# A minibinder against shikimate kinase from Eubacteriales

## Sequences and binding site

Target, shikimate kinase: MNIADSIIKNKLKNVYFIWGSGKTTIANSLSKKYGFYVYSTDESRNRQIKLANPVDQPYMCRNFEKEYGVKSFWELPKEVIAEREVHFVAEMTPMMVAELIQLSSLHNVIICEGDIDYSAIAPVATNAVHLCNQSTSFDWFNRPDHENIRDTVAGRTDLNDEEKQRVIEHAYECVTPAESNIPDWVTELGIKNIIWNNHTSIDTTAFEVAEYFGFTK

Starting binder, 63 residues: SFFFFFFDDDDDDDDDDDFYNEDYIPFLTSLSKYLRFYISNNGFSDPDTPELEELIEEMEKLI

Predicted structure:
């Protein structure tokens, strides 16, 4: 391991990454119980978009909806959504890591929840857990964190009911694999445990995460 | 490091070096630019600035 990797890894040693199904709810539960600082990648996305520039972050700056002549993100073709999100997250990841490096000296524990390019940071990220959901429940649409999907169909007078349903099904097909899959970088980091979150008990799942990270000792 | 894989490390090739491919160097390049931006805007008020400058120098050796 070179010197740069060693410095970054040391700066991130108190950062604990949670992704997958229910990540925000579990991170907030841990914060409430232990007083940990929560770094939300969704909130970071809102800040970093304002700092992005077309030379260094072209995907963060593109208006895909305008280019495709659609009114909302979830009306984009599935392959366009996937390409955009991969490059968007890759462009944003250095900005988030720079923030995490700065925050790491201010907090004993940081819970980082959400999207980051884990394959890029795998050499320097030590603590991560994947929350996996094998449930096929249709509560998916009504989850609190899917407001932007609900807003896409709510109040749209230009879409009939069949068109709204197609948008919902399209969004479901785009996001469901990400919640159920075990990303390759999880294995490469030596993370051997997946914590199953079928959304039956926040306290039980949060305790399993805390136990996995060693907070209950 | 290779002692942690101790007698089981034959010639399996899924170790950390596979992560240093086409994605890691661009990540370091962007990180070094963004850390320089941070230092320019906040550096004299941040006690970690010397360590961040060392980090940037070491990343630039890899880029």
């Amino acid at each position: 391991m070179n010197i740069a990797d060693s410095i970054i890894k040391n700066k991130l040693k108190n950062v604990y990454f949670i992704w997958g199904s229910g990540k925000t709810t579990i991170a907030n539960s841990l914060s409430k119980k232990y007083g940990f600082y929560v770094y939300s990648t969704d909130e970071s996305r809102n800040r970093q978009i304002k700092l992005a520039n077309p030379v260094d972050q072209p995907y963060m700056c593109r208006n895909f909806e305008k280019e495709y002549g659609v009114k909302s993100f979830w009306e984009l073709p599935k392959e366009v959504i996937a390409e955009r999100e991969v490059h968007f997250v890759a462009e944003m990841t250095p900005m988030m890591v720079a923030e995490l490096i700065q925050l790491s000296s201010l907090h004993n524990v940081i819970i980082c929840e959400g999207d980051i390019d884990y394959s890029a940071i795998a050499p320097v990220a030590t603590n991560a857990v994947h929350l996996c959901n094998q449930s096929t429940s249709f509560d998916w649409f009504n989850r609190p964190d899917h407001e932007n999907i609900r807003d896409t169909v709510a109040g749209r007078t230009d879409l009939n009911d069949e068109e709204k349903q197609r948008v919902i099904e399209h969004a479901y097909e785009c996001v469901t694999p990400a919640e159920s899959n075990i990303p390759d970088w999880v294995t490469e980091l030596g993370i051997k445990n997946i914590i199953w979150n079928n959304h039956t008990s926040i306290d039980t799942t949060a305790f399993e995460v805390a136990e996995y990270f060693g907070f209950t000792k | 490091s290779f002692f942690f894989f101790f007698f089981d490390d034959d010639d399996d090739d899924d170790d950390d070096d596979d992560f240093y491919n086409e994605d890691y160097i661009p990540f370091l390049t962007s990180l070094s630019k963004y850390l320089r931006f941070y230092i320019s805007n906040n550096g004299f008020s941040d006690p970690d600035t010397p360590e961040l400058e060392e980090l940037i120098e070491e990343m630039e050796k890899l880029i």

The binder had a long N-terminal loop followed by two helices. Helix 1 laid F27, L31 and L35 against a largely nonpolar patch formed by target I8, P94, V97, A98, I101 and I121. Helix 2 ran along the target's N-terminal helix, with L55 against target A4, I7 and I8. Target D5, K11 and D56 provided polar partners around this patch.

All structures and changes in binding described here were computed, and none was checked by experiment. Each variant was built on and compared with the best design so far, called the reference.

## The N-terminal loop and the helical face

The first variant combined F4Y and D23R. Binder F4 had no stable target contact, and D23 only grazed target S119 and A120. Predicted binding was essentially unchanged. In a shifted pose, Y4 lay against target W19 and W185, R23 hydrogen-bonded to target S119, and binder F3 reached target F73, W74 and E85, while binder Y20 left target P123. The added contacts brought no net benefit, so the starting design remained the reference.

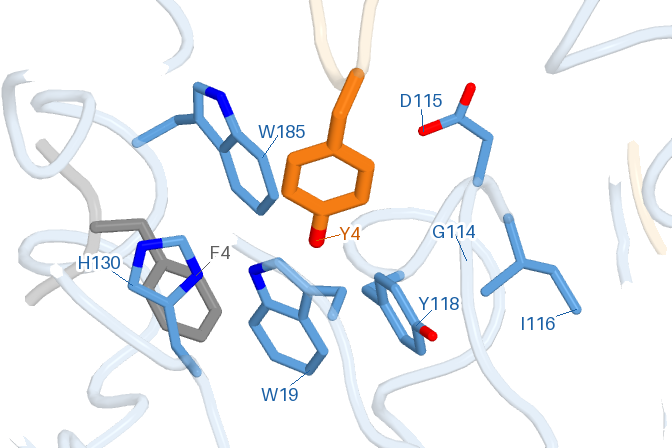
F4Y near target W19, Y118 and W185, with the old side chain in gray, the new one in orange and target residues in blue. Each close-up shows one of several predicted models, with close polar atoms joined by dashes; the text goes by what most predictions agree on, which may be fewer bonds.

F5R replaced another loop phenylalanine without a lasting partner. This variant was predicted to bind about as tightly as the reference and was not kept. The pose moved and R5 formed a salt bridge with target D117, but an ion pair made from a presumably flexible loop may be worth little.

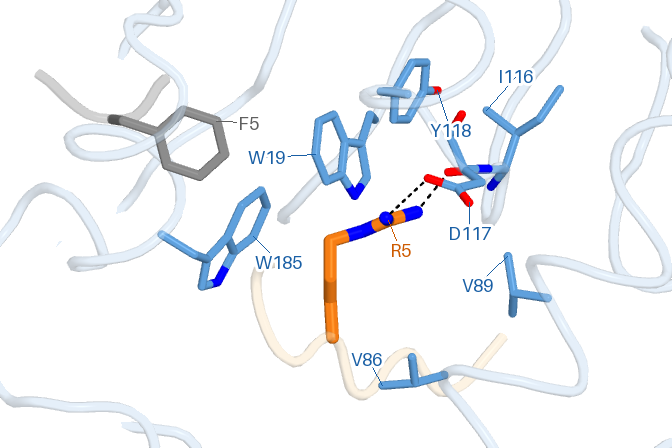
F5R with target D117, I116 and Y118.

L31I and E54K were introduced together. Binder L31 had packed against target I8, V97, A98 and I101, and E54 against target I7. The pair was predicted to bind more weakly and was discarded. I31 touched target P94, V97 and A98 but not I8 or I101, K54 found no stable partner, and binder Y20 and Y24 lost contacts in the altered pose. The β-branched isoleucine may have fitted the patch less well, and lysine may have been unfavorable near target K11, but the two effects could not be separated.

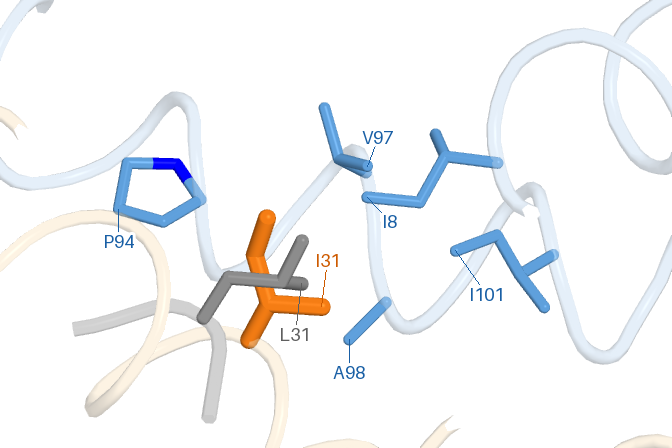
L31I among target I8, P94, V97, A98 and I101.

F2K placed a charge near the binder's N-terminus, where F2 had made no persistent contact. Predicted binding stayed level, and the reference stood. K2 was likewise unengaged, and binder Y20 slipped off target P123 at no apparent cost.

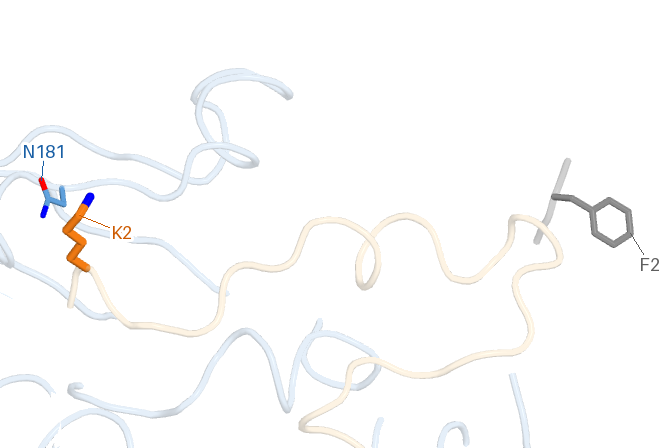
F2K with target N181.

D16V removed a charge from the loop's aspartate run, at a position with no regular target partner. The prediction again showed no appreciable change, and the substitution was dropped. V16 also stayed clear of the target, which probably explains why its chemistry mattered little.

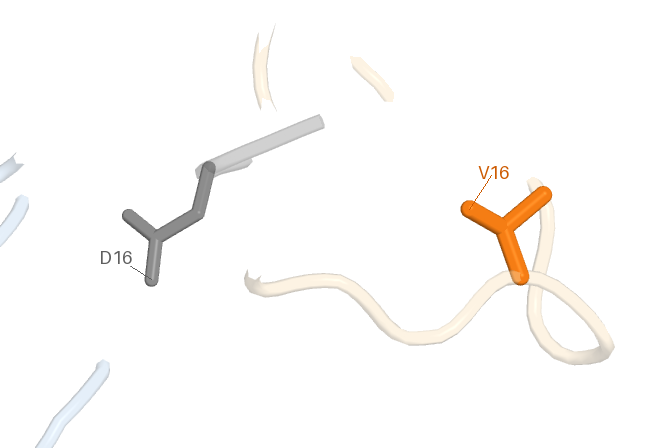
D16V, with no target residue close enough to be shown.

## Around the target's N-terminal helix and P123

L55W enlarged the helix 2 residue that rested on target A4, I7 and I8. The variant was predicted to bind comparably and was not adopted. W55 kept these partners, but the pose adjusted. Binder L35 gained target I101, the hydrogen bond to target S105 passed from binder D48 to D46, and binder E51 lost its salt bridge to target K11 while E54 left target I7. These gains and losses may have cancelled.

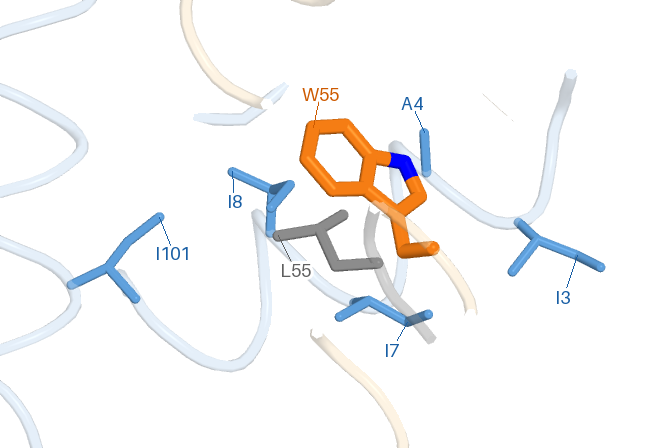
L55W against target A4, I7 and I8.

F19L shortened a loop side chain that had lain against target A122, P123 and E188. Predicted affinity was about the same, so F19 stayed. L19 only brushed target P123, suggesting that the aromatic contacts had contributed little.

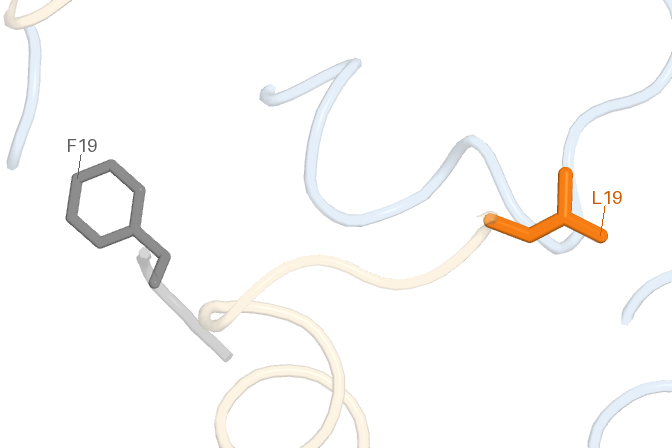
F19L, shown without target residues because none lay near enough.

Y24E changed a helix 1 tyrosine that hydrogen-bonded to target D5 and packed against D5 and P123. It was predicted to bind neither more tightly nor more weakly, and was set aside. E24 still touched target P123 but brought a negative charge near D5, and binder Y20 lost its contacts with both. The contacts did not explain this tolerance, although solvent may have screened the repulsion.

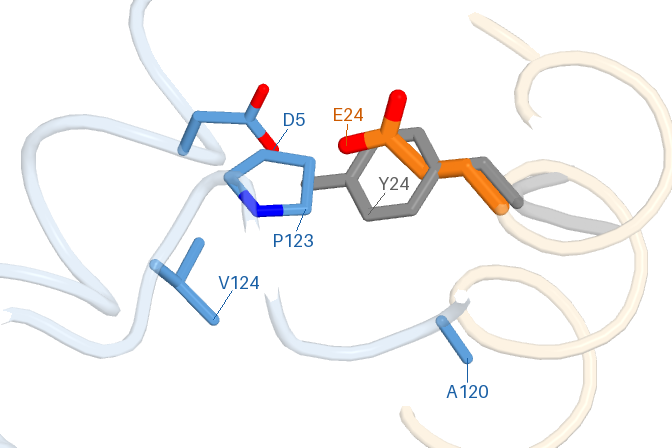
Y24E with target D5, A120, P123 and V124.

## Facing target residues P94 to Q102

The next variant paired F7L with Y34E. Binder F7 had no stable contact, whereas Y34 packed against target M95. This design was predicted to bind more tightly and became the reference. L7 remained unengaged, while E34, in a shifted pose, hydrogen-bonded to target Q57 and lay against P94 and M95. Glutamate can pack with its methylene groups while offering a polar tip, making it the likelier contributor, but neither substitution was tested alone.

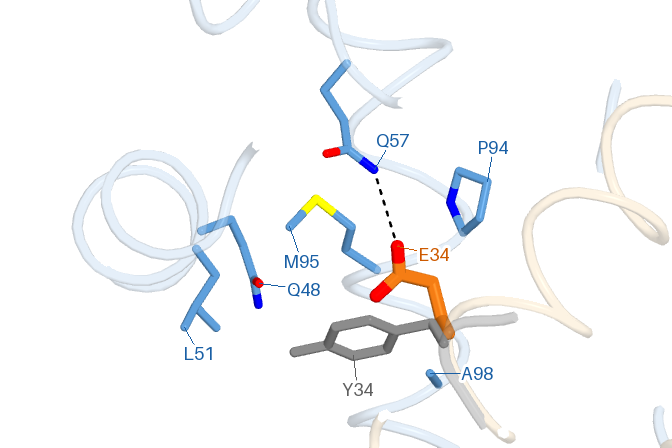
Y34E with target Q57, P94 and M95.

Y38P put proline in helix 1, where the tyrosine had leaned on target Q102. The variant was predicted to bind far more weakly and was rejected. No reliable complex could be modelled. Proline lacks the amide hydrogen needed for helical hydrogen bonding, so it may have distorted the helix as well as removing the ring's contact.

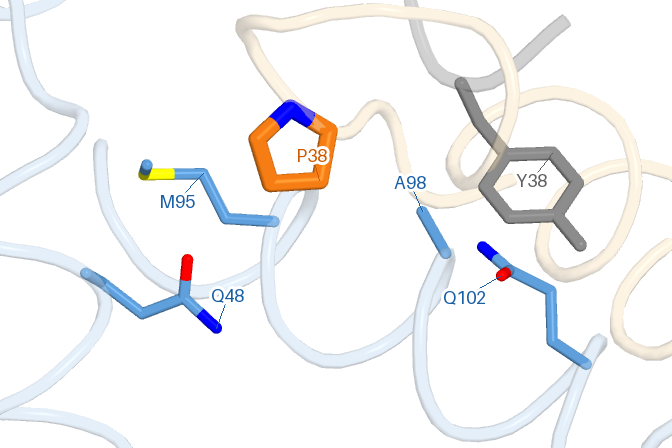
Y38P overlaid on the earlier pose, with target M95, A98 and Q102.

G43L added a side chain in the loop between the helices, where glycine had made no lasting contact. Tighter binding was predicted, and the substitution was carried forward. The backbone of L43 hydrogen-bonded to target Q102. As the pose shifted, binder Y38 gained target A98 and E99, and binder F44 gained target I101, which binder L31 relinquished. Since L43 made contact through its backbone, leucine may have helped by restricting the loop to a favorable shape.

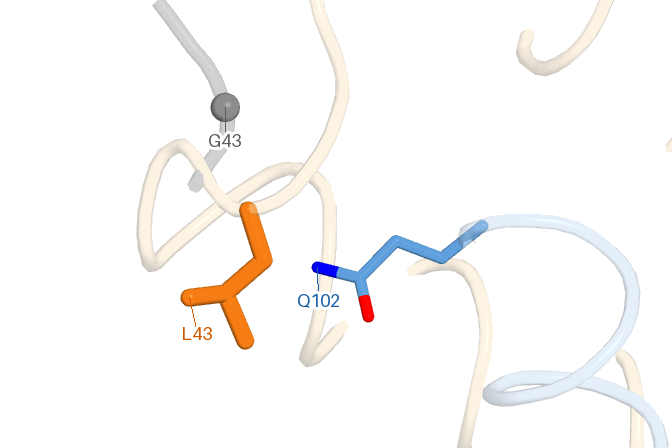
G43L beside target Q102.

## The helices and their connecting loop

D23R was then tested alone. In the current reference, binder D23 hydrogen-bonded to target S119, packed against A120 and sat near the like-charged D117. The variant was predicted to bind much as before and was not retained. R23 kept the hydrogen bond and formed a salt bridge with target D117, but no longer packed against A120. Relieving the repulsion may have counted for little at this edge of the site.

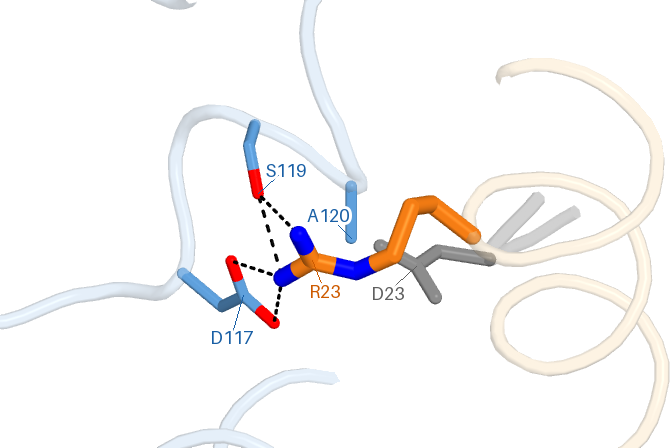
D23R with target D117, S119 and A120.

L52I altered a helix 2 residue that lay only marginally against target K11 and I101. This variant was predicted to bind more tightly and replaced the reference. The pose shifted, but I52 touched the same residues just as lightly, so its contacts did not account for the gain.

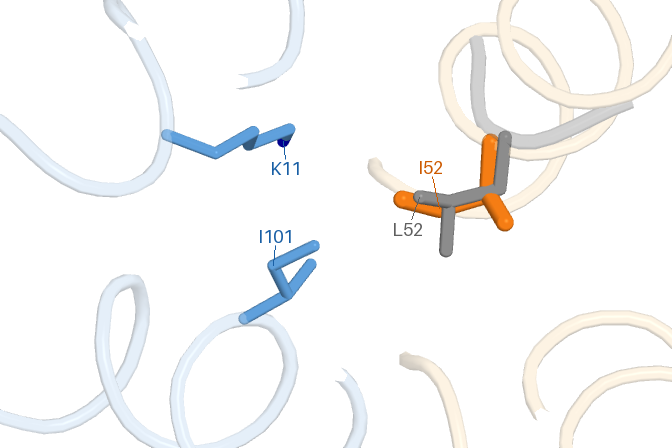
L52I near target K11 and I101.

F44S removed the loop ring that packed against target I101 and Q102. Weaker binding was predicted, and F44 was kept. S44 had no stable contact, the L43 backbone bond to target Q102 disappeared, and binder Y38 lost target A98 and E99, although binder L31 regained target I101. Much of the arrangement that had accompanied G43L was thus undone, suggesting that F44 anchored the loop.

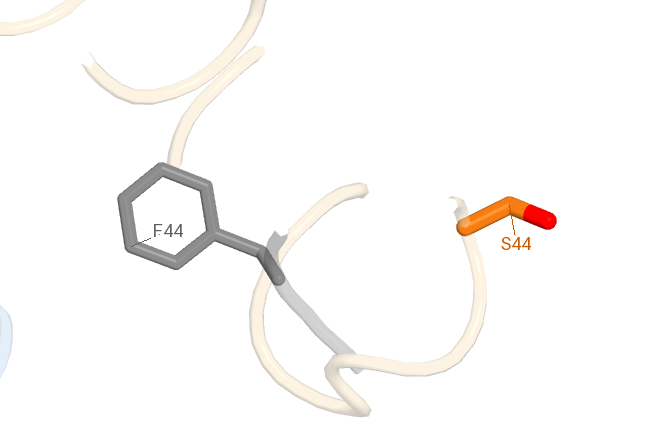
F44S, with no target residue within drawing range.

L55Y returned to the leucine lying on target A4, I7 and I8. The variant was predicted to bind far more weakly, yielded no trustworthy pose and was discarded. Size alone was an unlikely cause, because tryptophan had been tolerated in an earlier reference. The tyrosine hydroxyl may have been poorly suited to this nonpolar surface, but without a pose that remained conjecture.

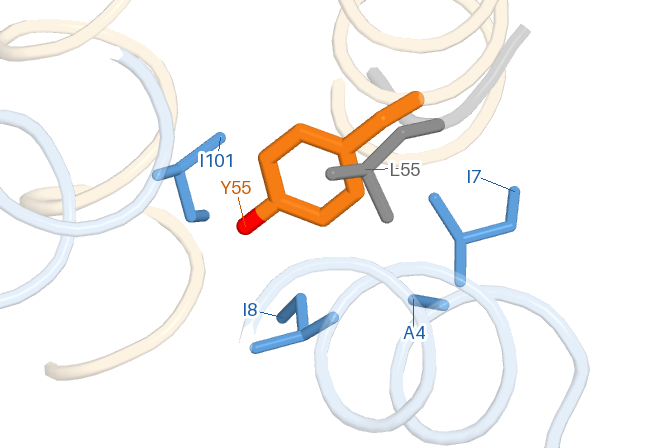
L55Y with target A4, I7, I8 and I101.

## The complex and what the target favors

The best design carried F7L, Y34E, G43L and L52I. It was predicted to bind far more tightly than the starting design, with a confidently modelled interface.

Final binder: SFFFFFLDDDDDDDDDDDFYNEDYIPFLTSLSKELRFYISNNLFSDPDTPEIEELIEEMEKLI

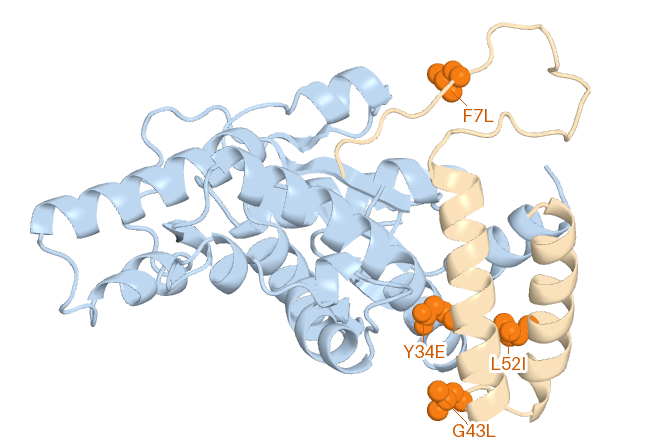
The final complex, with the target in pale blue, the binder in pale orange and the substituted side chains as orange spheres.

The predictions favored a nonpolar core, with binder F27, L31 and L35 on the patch around target P94, V97 and A98, and leucine or tryptophan at binder position 55 against target A4, I7 and I8. Beside this core, they favored Y38 in an intact helix, leucine over glycine at 43, and a large hydrophobic residue such as F44 against target I101 and Q102. Isoleucine was preferred at 52 for unclear reasons. Glutamate appeared to suit position 34, although it was introduced with F7L and its bond to target Q57 did not persist in the final model.

Binder K33 paired with target D56, and binder D48 and E51 with target K11, but these positions were never varied. Added charge pairs and extra N-terminal loop contacts gave no predicted benefit. The changes to avoid, according to the predictions, were proline at 38, serine at 44, tyrosine at 55, and L31I combined with E54K.